# Editing a minibinder against ALG13

The target was ALG13, a UDP-N-acetylglucosamine transferase subunit from Dothideomycetes fungi; the sequence used may cover just one domain. The binding site lay mostly on helices, with adjoining loops, and mixed hydrophobic, polar and charged side chains.

Target sequence: MKVCFVTIGATAAFDALVEACLQPAFLDALSDAGFTELLIQYGKDGRQLFEKHREEGMKNRNIHIEGFDFSKEGLGSQMRLAKGTTEASEGVVISHAGSGSILDALRINVPLVVVPNPHLLDNHQVELAEALQSQGYVVYGKLDNLAPAIADAEELRKRHKQWPPVNSGQHRQAQGLQGVMDEEMGWID

The 64-residue starting binder: DEEERRAMKRGYRKEFRTAVSAVENGKKNSKKFIELAISALPGWLALPDDDDDDDDDDDDDDAQ

Backbone model:
Amino acid sequence: MKVCFVTIGATAAFDALVEACLQPAFLDALSDAGFTELLIQYGKDGRQLFEKHREEGMKNRNIHIEGFDFSKEGLGSQMRLAKGTTEASEGVVISHAGSGSILDALRINVPLVVVPNPHLLDNHQVELAEALQSQGYVVYGKLDNLAPAIADAEELRKRHKQWPPVNSGQHRQAQGLQGVMDEEMGWID
Amino acid sequence: DEEERRAMKRGYRKEFRTAVSAVENGKKNSKKFIELAISALPGWLALPDDDDDDDDDDDDDDAQ
């Protein structure tokens, strides 16, 4: 059993991510990578969209698709399910760019694809996702072409064998939150 | 000692989440906030997984 867990998070709708994960090209990429389960947290308003695509998605594929709106107990159980019990059964988590979901996936040490939500304010979430990817923490997933992220996640899993990601001993003390806040108030350039 | 480690773990978690929130809200110096977020991760990951905060896999802030 190899599980892909998709979460849109708890507070904002992200129907575009739910829909992207139910497209034929994405489901084919999962099947080709040996995934047998797709579990989607579709949130408060995503049930009709999810149910619209669920049965067609499973047709002629060896992927079982299930979903839910929320988990009162958090997402740890679902992320551990995606982690699996062996390297061969290790799956993937696909998530919005929420800080809690990122921290939890990194702690569990399951490959994470981060997909910025374009419906939020125009911001630097893409830059954040790219930076996290370049440091070896996550895969940056693109809504309009999400299927390649599955292969990228398999590559990320290989890098996780050297966890934490190797930065050649350049572990630097952070400036600290207070120092950054002081620069924000004092810097103009 | 365990209380110091838990306090450091909460500190790295707060630093990461605050920096990510600053990026999401379009604060000036987004590059520095991105660097701050990334710099917190080694410390967060080095500490034991025994802290149970009220942030349960949430996608943004304190939806508790």

All structures and binding effects described here were predicted by computation, and none was measured. Each mutant was made from, and compared with, the best design up to that point, called the current lead.

## 1. Gln64Asp

With Gln64Asp, the design was expected to bind about as well as the starting sequence. The binder's last residue had no stable target contact as glutamine, and as aspartate it only grazed target Thr11. The pose shifted, and the edit was not kept.

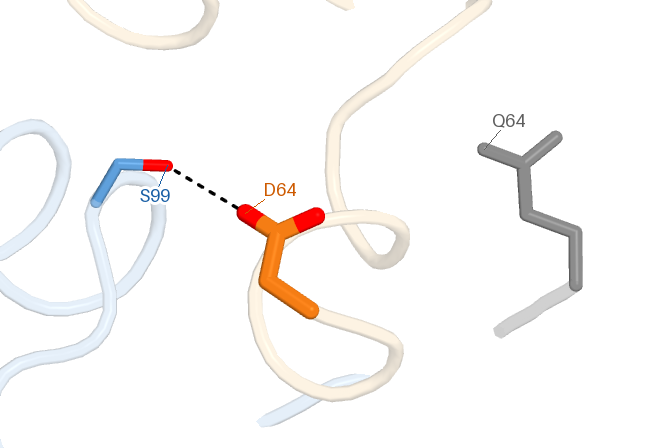
Gln64Asp with target Ser99, the old binder overlaid on the new pose; close-ups show the old side chain in gray, the new in orange and target residues in blue. Here and below, any dashes link polar atoms that lie close in one sampled model; the text counts only contacts that most of the models share.

## 2. Phe16Ala

Phe16Ala was expected to be a far weaker binder and was discarded. From the binder's first helix, the phenylalanine had rested against target Ser99, Ile102 and Leu103. With alanine, the binder could not be placed reliably, so there were no new contacts to inspect. Most likely a methyl group could not cover the largely hydrophobic patch that the ring had buried.

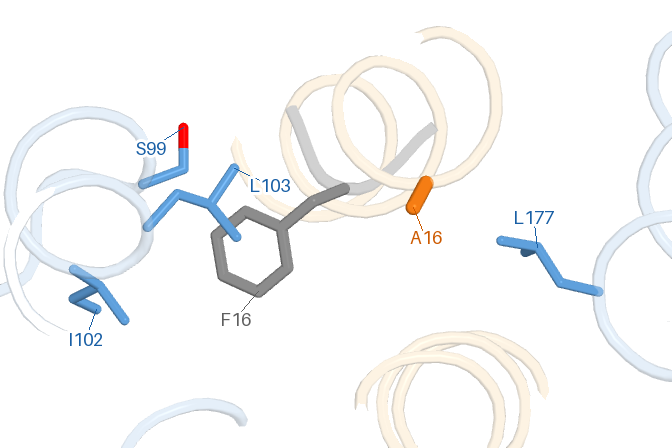
Phe16Ala with target Ser99, Ile102, Leu103 and Leu177.

## 3. Ile38Leu

Ile38Leu left predicted binding about the same. In the binder's second helix, isoleucine met target Ala131 and Gln135, while leucine also reached Leu132 and Tyr137. Moving the branch point spread the same hydrophobic bulk over more neighbours without evident benefit, and isoleucine stayed.

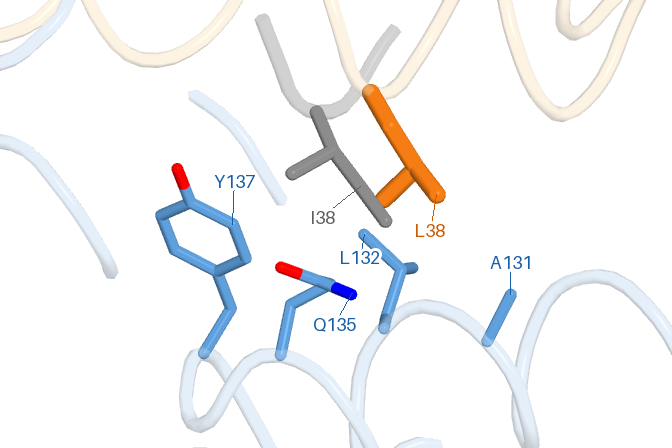
Ile38Leu with target Ala131, Leu132, Gln135 and Tyr137.

## 4. Asn29Lys and Asp59Tyr

The mutant combining Asn29Lys and Asp59Tyr was expected to be neither a stronger nor a weaker binder. Although the pose moved, both binder loop positions lacked a persistent target contact before and after, which probably explained the indifference. Neither edit was retained.

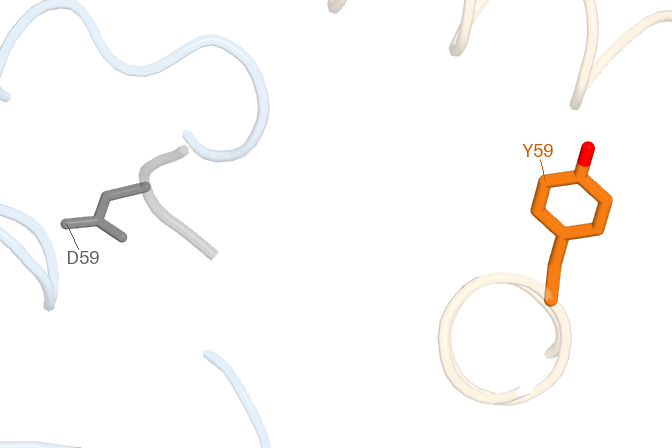
Asp59Tyr, with the old binder overlaid on the new pose and no target residue near enough to draw.

## 5. Ile34Asp

A much weaker binder was expected from Ile34Asp, so the current lead stood. Isoleucine in the binder's second helix had packed against target Glu127 and Leu128. Aspartate still touched Leu128 but brought a negative charge close to Glu127. Repulsion and the cost of partly burying a carboxylate were both plausible causes.

The pose also changed, separating binder Phe16 from target Ile102 and removing the packing of binder Arg17 against target Ser99. New contacts, including a hydrogen bond from binder Ser30 to target Glu127, did not compensate.

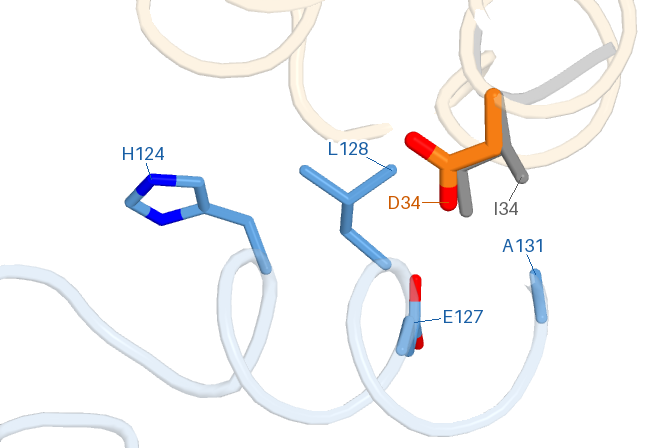
Ile34Asp with target His124, Glu127, Leu128 and Ala131.

## 6. Val23Ile and Pro48Asp

Together, Val23Ile and Pro48Asp made little difference to expected binding. In the binder's first helix, the larger isoleucine kept valine's contact with target His124 and added Leu128. In the binder's tail, aspartate gave up proline's glancing contact with target Arg107. Binder Ser30 also gained a hydrogen bond to target Glu127. The edits might each have been neutral or might have cancelled, and both were dropped.

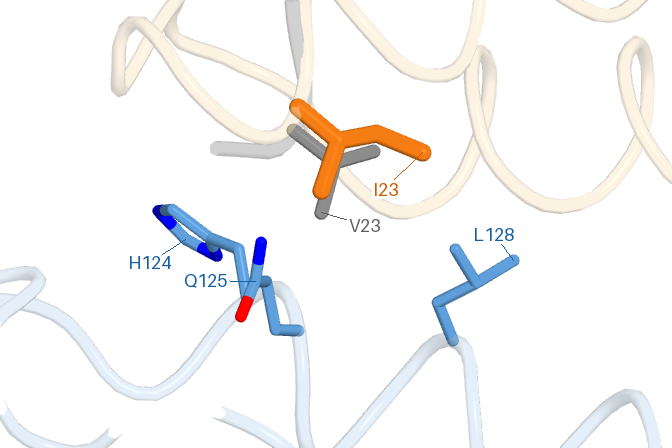
Val23Ile with target His124, Gln125 and Leu128.

## 7. Leu41Val and Asp49Lys

Leu41Val with Asp49Lys was expected to bind on a par with the current lead. Shortening the side chain in the binder's second helix preserved contact with target Tyr137 but lost Leu106. In the tail, where aspartate had leaned on target Arg107, lysine hydrogen-bonded to that residue's backbone.

The shifted pose added hydrogen bonds from binder Trp44 to the backbone of target Leu103 and from binder Asp62 to target His96. These may have offset the lost packing, but the pair was not carried forward.

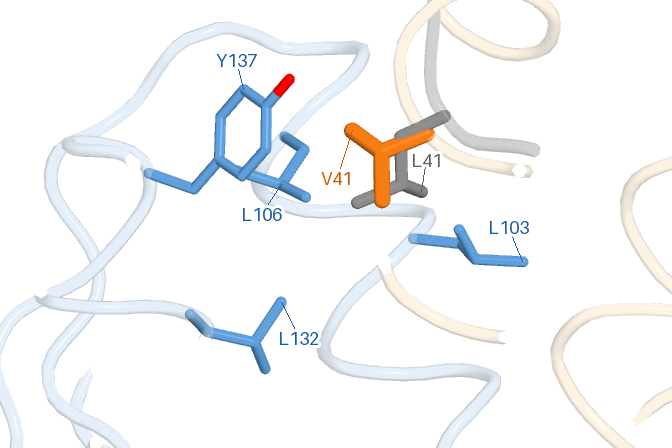
Leu41Val with target Leu103, Leu106, Leu132 and Tyr137.

## 8. Asp58Ser and Asp59Thr

No real change in binding was predicted for Asp58Ser plus Asp59Thr. Small hydroxyl-bearing side chains replaced two charges in the binder's acidic tail, and the pose moved, but neither position held on to the target in either form. The aspartates remained.

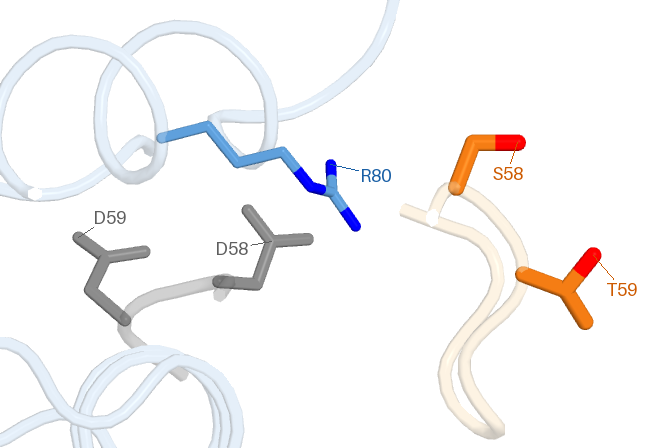
Asp58Ser and Asp59Thr with target Arg80, the old binder overlaid on the new pose.

## 9. Asp57Met

Asp57Met was expected to be a comparable binder and was set aside. Despite a change of pose, neither aspartate nor methionine at this tail position settled against the target. A hydrophobic side chain generally helps only when it has a surface to bury against, and this one apparently found none.

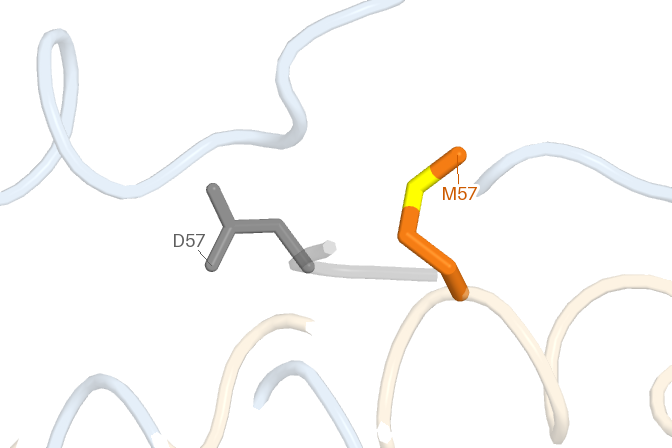
Asp57Met, with the old binder overlaid on the new pose and no target residue within drawing range.

## 10. Glu24Asn

Glu24Asn was expected to be a stronger binder and became the current lead. Glutamate in the binder's first helix had only brushed target Ala97 and Gln125. In an adjusted pose, asparagine hydrogen-bonded to the Ala97 backbone and to Gln125, and also packed against the latter.

An amide can both donate and accept hydrogen bonds, whereas a carboxylate only accepts them. The shorter, neutral side chain probably suited this polar spot better and cost less to remove from water.

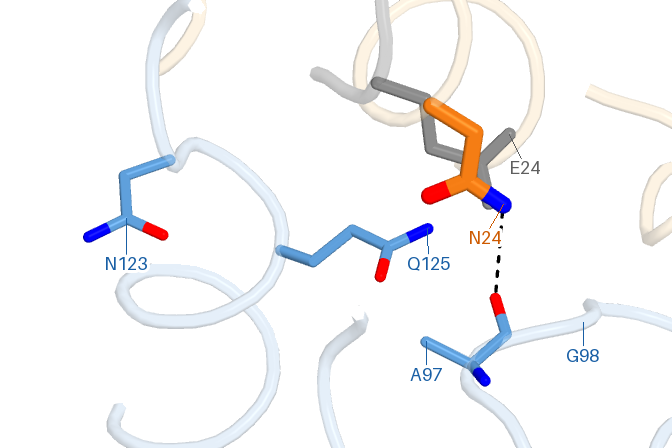
Glu24Asn with target Ala97, Gly98, Asn123 and Gln125.

## 11. Val20Ile

Adding Val20Ile to the new lead left expected binding essentially unchanged. Either side chain reached from the binder's first helix to target Ser99 and Leu128. The extra carbon was accommodated but found no new partner, and valine was retained.

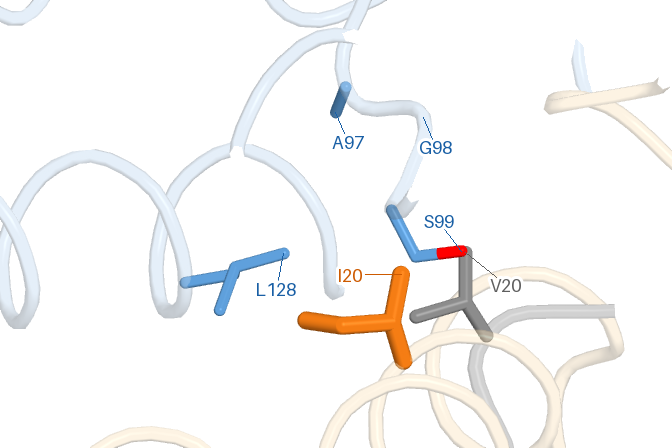
Val20Ile with target Ala97, Gly98, Ser99 and Leu128.

## 12. Pro48Leu and Gln64Asp

Pro48Leu and Gln64Asp together were expected to give a stronger binder, and both entered the current lead. Leucine packed against target Arg107, which proline had scarcely reached. Binder Asp64 lightly touched target Thr11 and His96, whereas glutamine had made no lasting contact.

As the pose shifted, binder Trp44 gained packing against target Leu106 but lost its backbone hydrogen bond to target Arg107. Binder Leu45 left target Leu106, and binder Lys9 no longer sat near the like charge of target Arg107.

Leucine against the arginine's aliphatic stem was a plausible explanation, especially as Gln64Asp alone had been neutral. That test preceded Glu24Asn, however, and Pro48Leu was never tried alone, so the credit belonged to the pair.

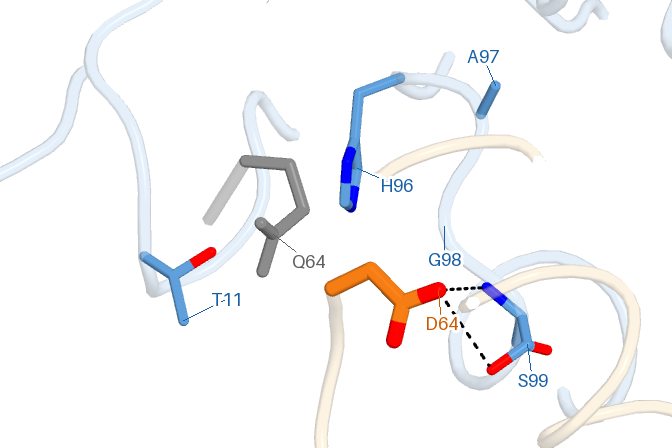
Gln64Asp with target Thr11, His96, Ala97, Gly98 and Ser99, the old binder overlaid on the new pose.

## 13. Ile38Val

The Ile38Val mutant was expected to bind much like the current lead and was not adopted. The pose moved, and valine kept contact with target Ala131 and Gln135 while losing Leu132. Taken with the earlier leucine, this suggested that binder position 38 tolerated several branched hydrophobic shapes.

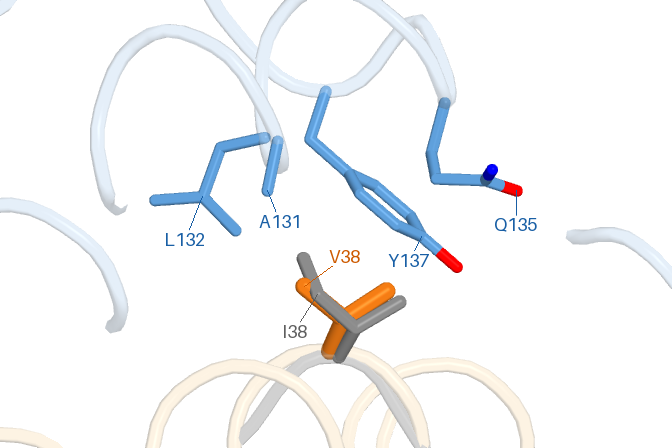
Ile38Val with target Ala131, Leu132, Gln135 and Tyr137, the old binder overlaid on the new pose.

## 14. Asn25Lys

Predicted binding stayed level with Asn25Lys. Unlike its neighbour Asn24, this residue in the binder's first helix had no consistent target partner before or after the edit, though the pose shifted. Successive helical side chains point about 100 degrees apart, so neighbours can have very different roles. The edit was left out.

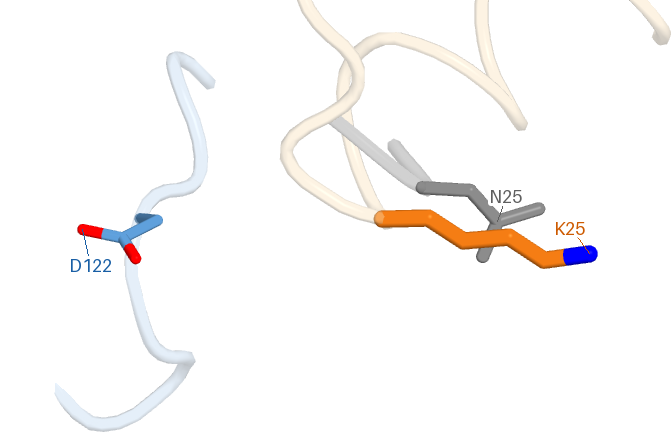
Asn25Lys with target Asp122.

## 15. Lys28Pro and Ala63Leu

A binder of similar strength was expected from Lys28Pro with Ala63Leu. Position 28, in the loop between the binder's helices, did not reliably engage the target as either residue. In the tail, alanine's faint contacts with target Thr11 and His96 disappeared with leucine, and the pose changed. Neither edit was kept.

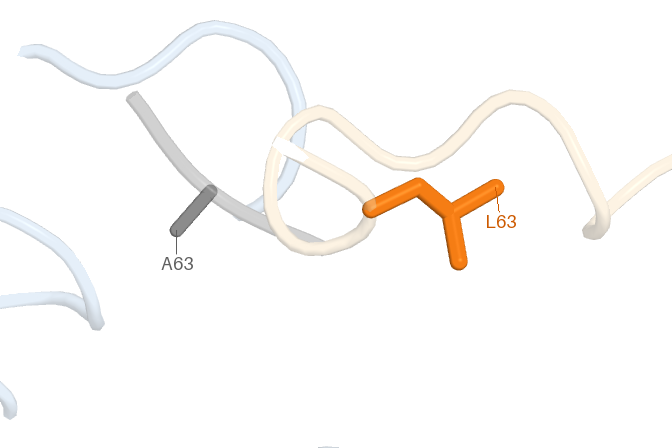
Ala63Leu, with the old binder overlaid on the new pose and no target residue close enough to show.

## The final design

The best design was mutant 12, carrying Glu24Asn, Pro48Leu and Gln64Asp. It was expected to be a stronger binder than the starting design, and its interface was modelled with confidence.

Final sequence: DEEERRAMKRGYRKEFRTAVSAVNNGKKNSKKFIELAISALPGWLALLDDDDDDDDDDDDDDAD

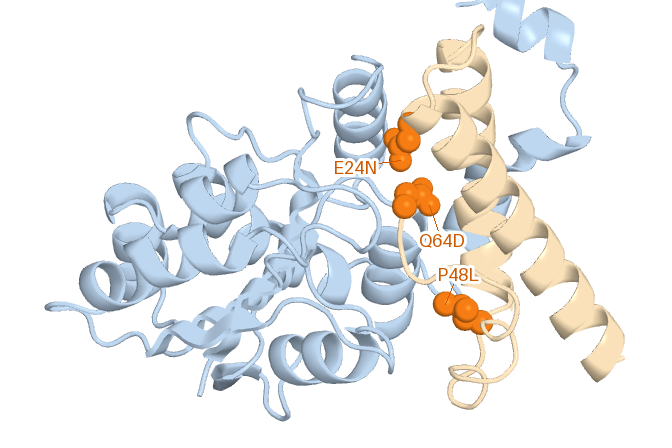
The final complex, with the target pale blue, the binder pale orange and side chains that differ from the start as orange spheres.

## What this target wants from a binder

The predictions favored two helices presenting a hydrophobic face. On the first, binder Phe16 covered target Ser99, Ile102 and Leu103, while binder Val20 and Val23 met target Leu128. On the second, binder Ile34 lay against target Glu127 and Leu128, and binder Ile38 against target Ala131, Leu132 and Gln135. Binder Leu41, Trp44 and Leu45 extended that face over target Leu103, Leu106, Arg107 and Tyr137.

Within the binder, the predictions favored a large hydrophobic side chain at 16 and a nonpolar one at 34, though each was tested against only one alternative. Positions 20 and 38 accepted conservative aliphatic swaps. A short neutral amide was preferred at 24, hydrogen-bonding to target Ala97 and Gln125, and leucine at 48 against target Arg107 was favored in combination with binder Asp64.

The changes to avoid, by these predictions, were stripping the ring from binder position 16 and putting an acid at 34 beside target Glu127. Edits at positions that stayed out of contact brought no predicted gain, and extra contacts alone did not guarantee one.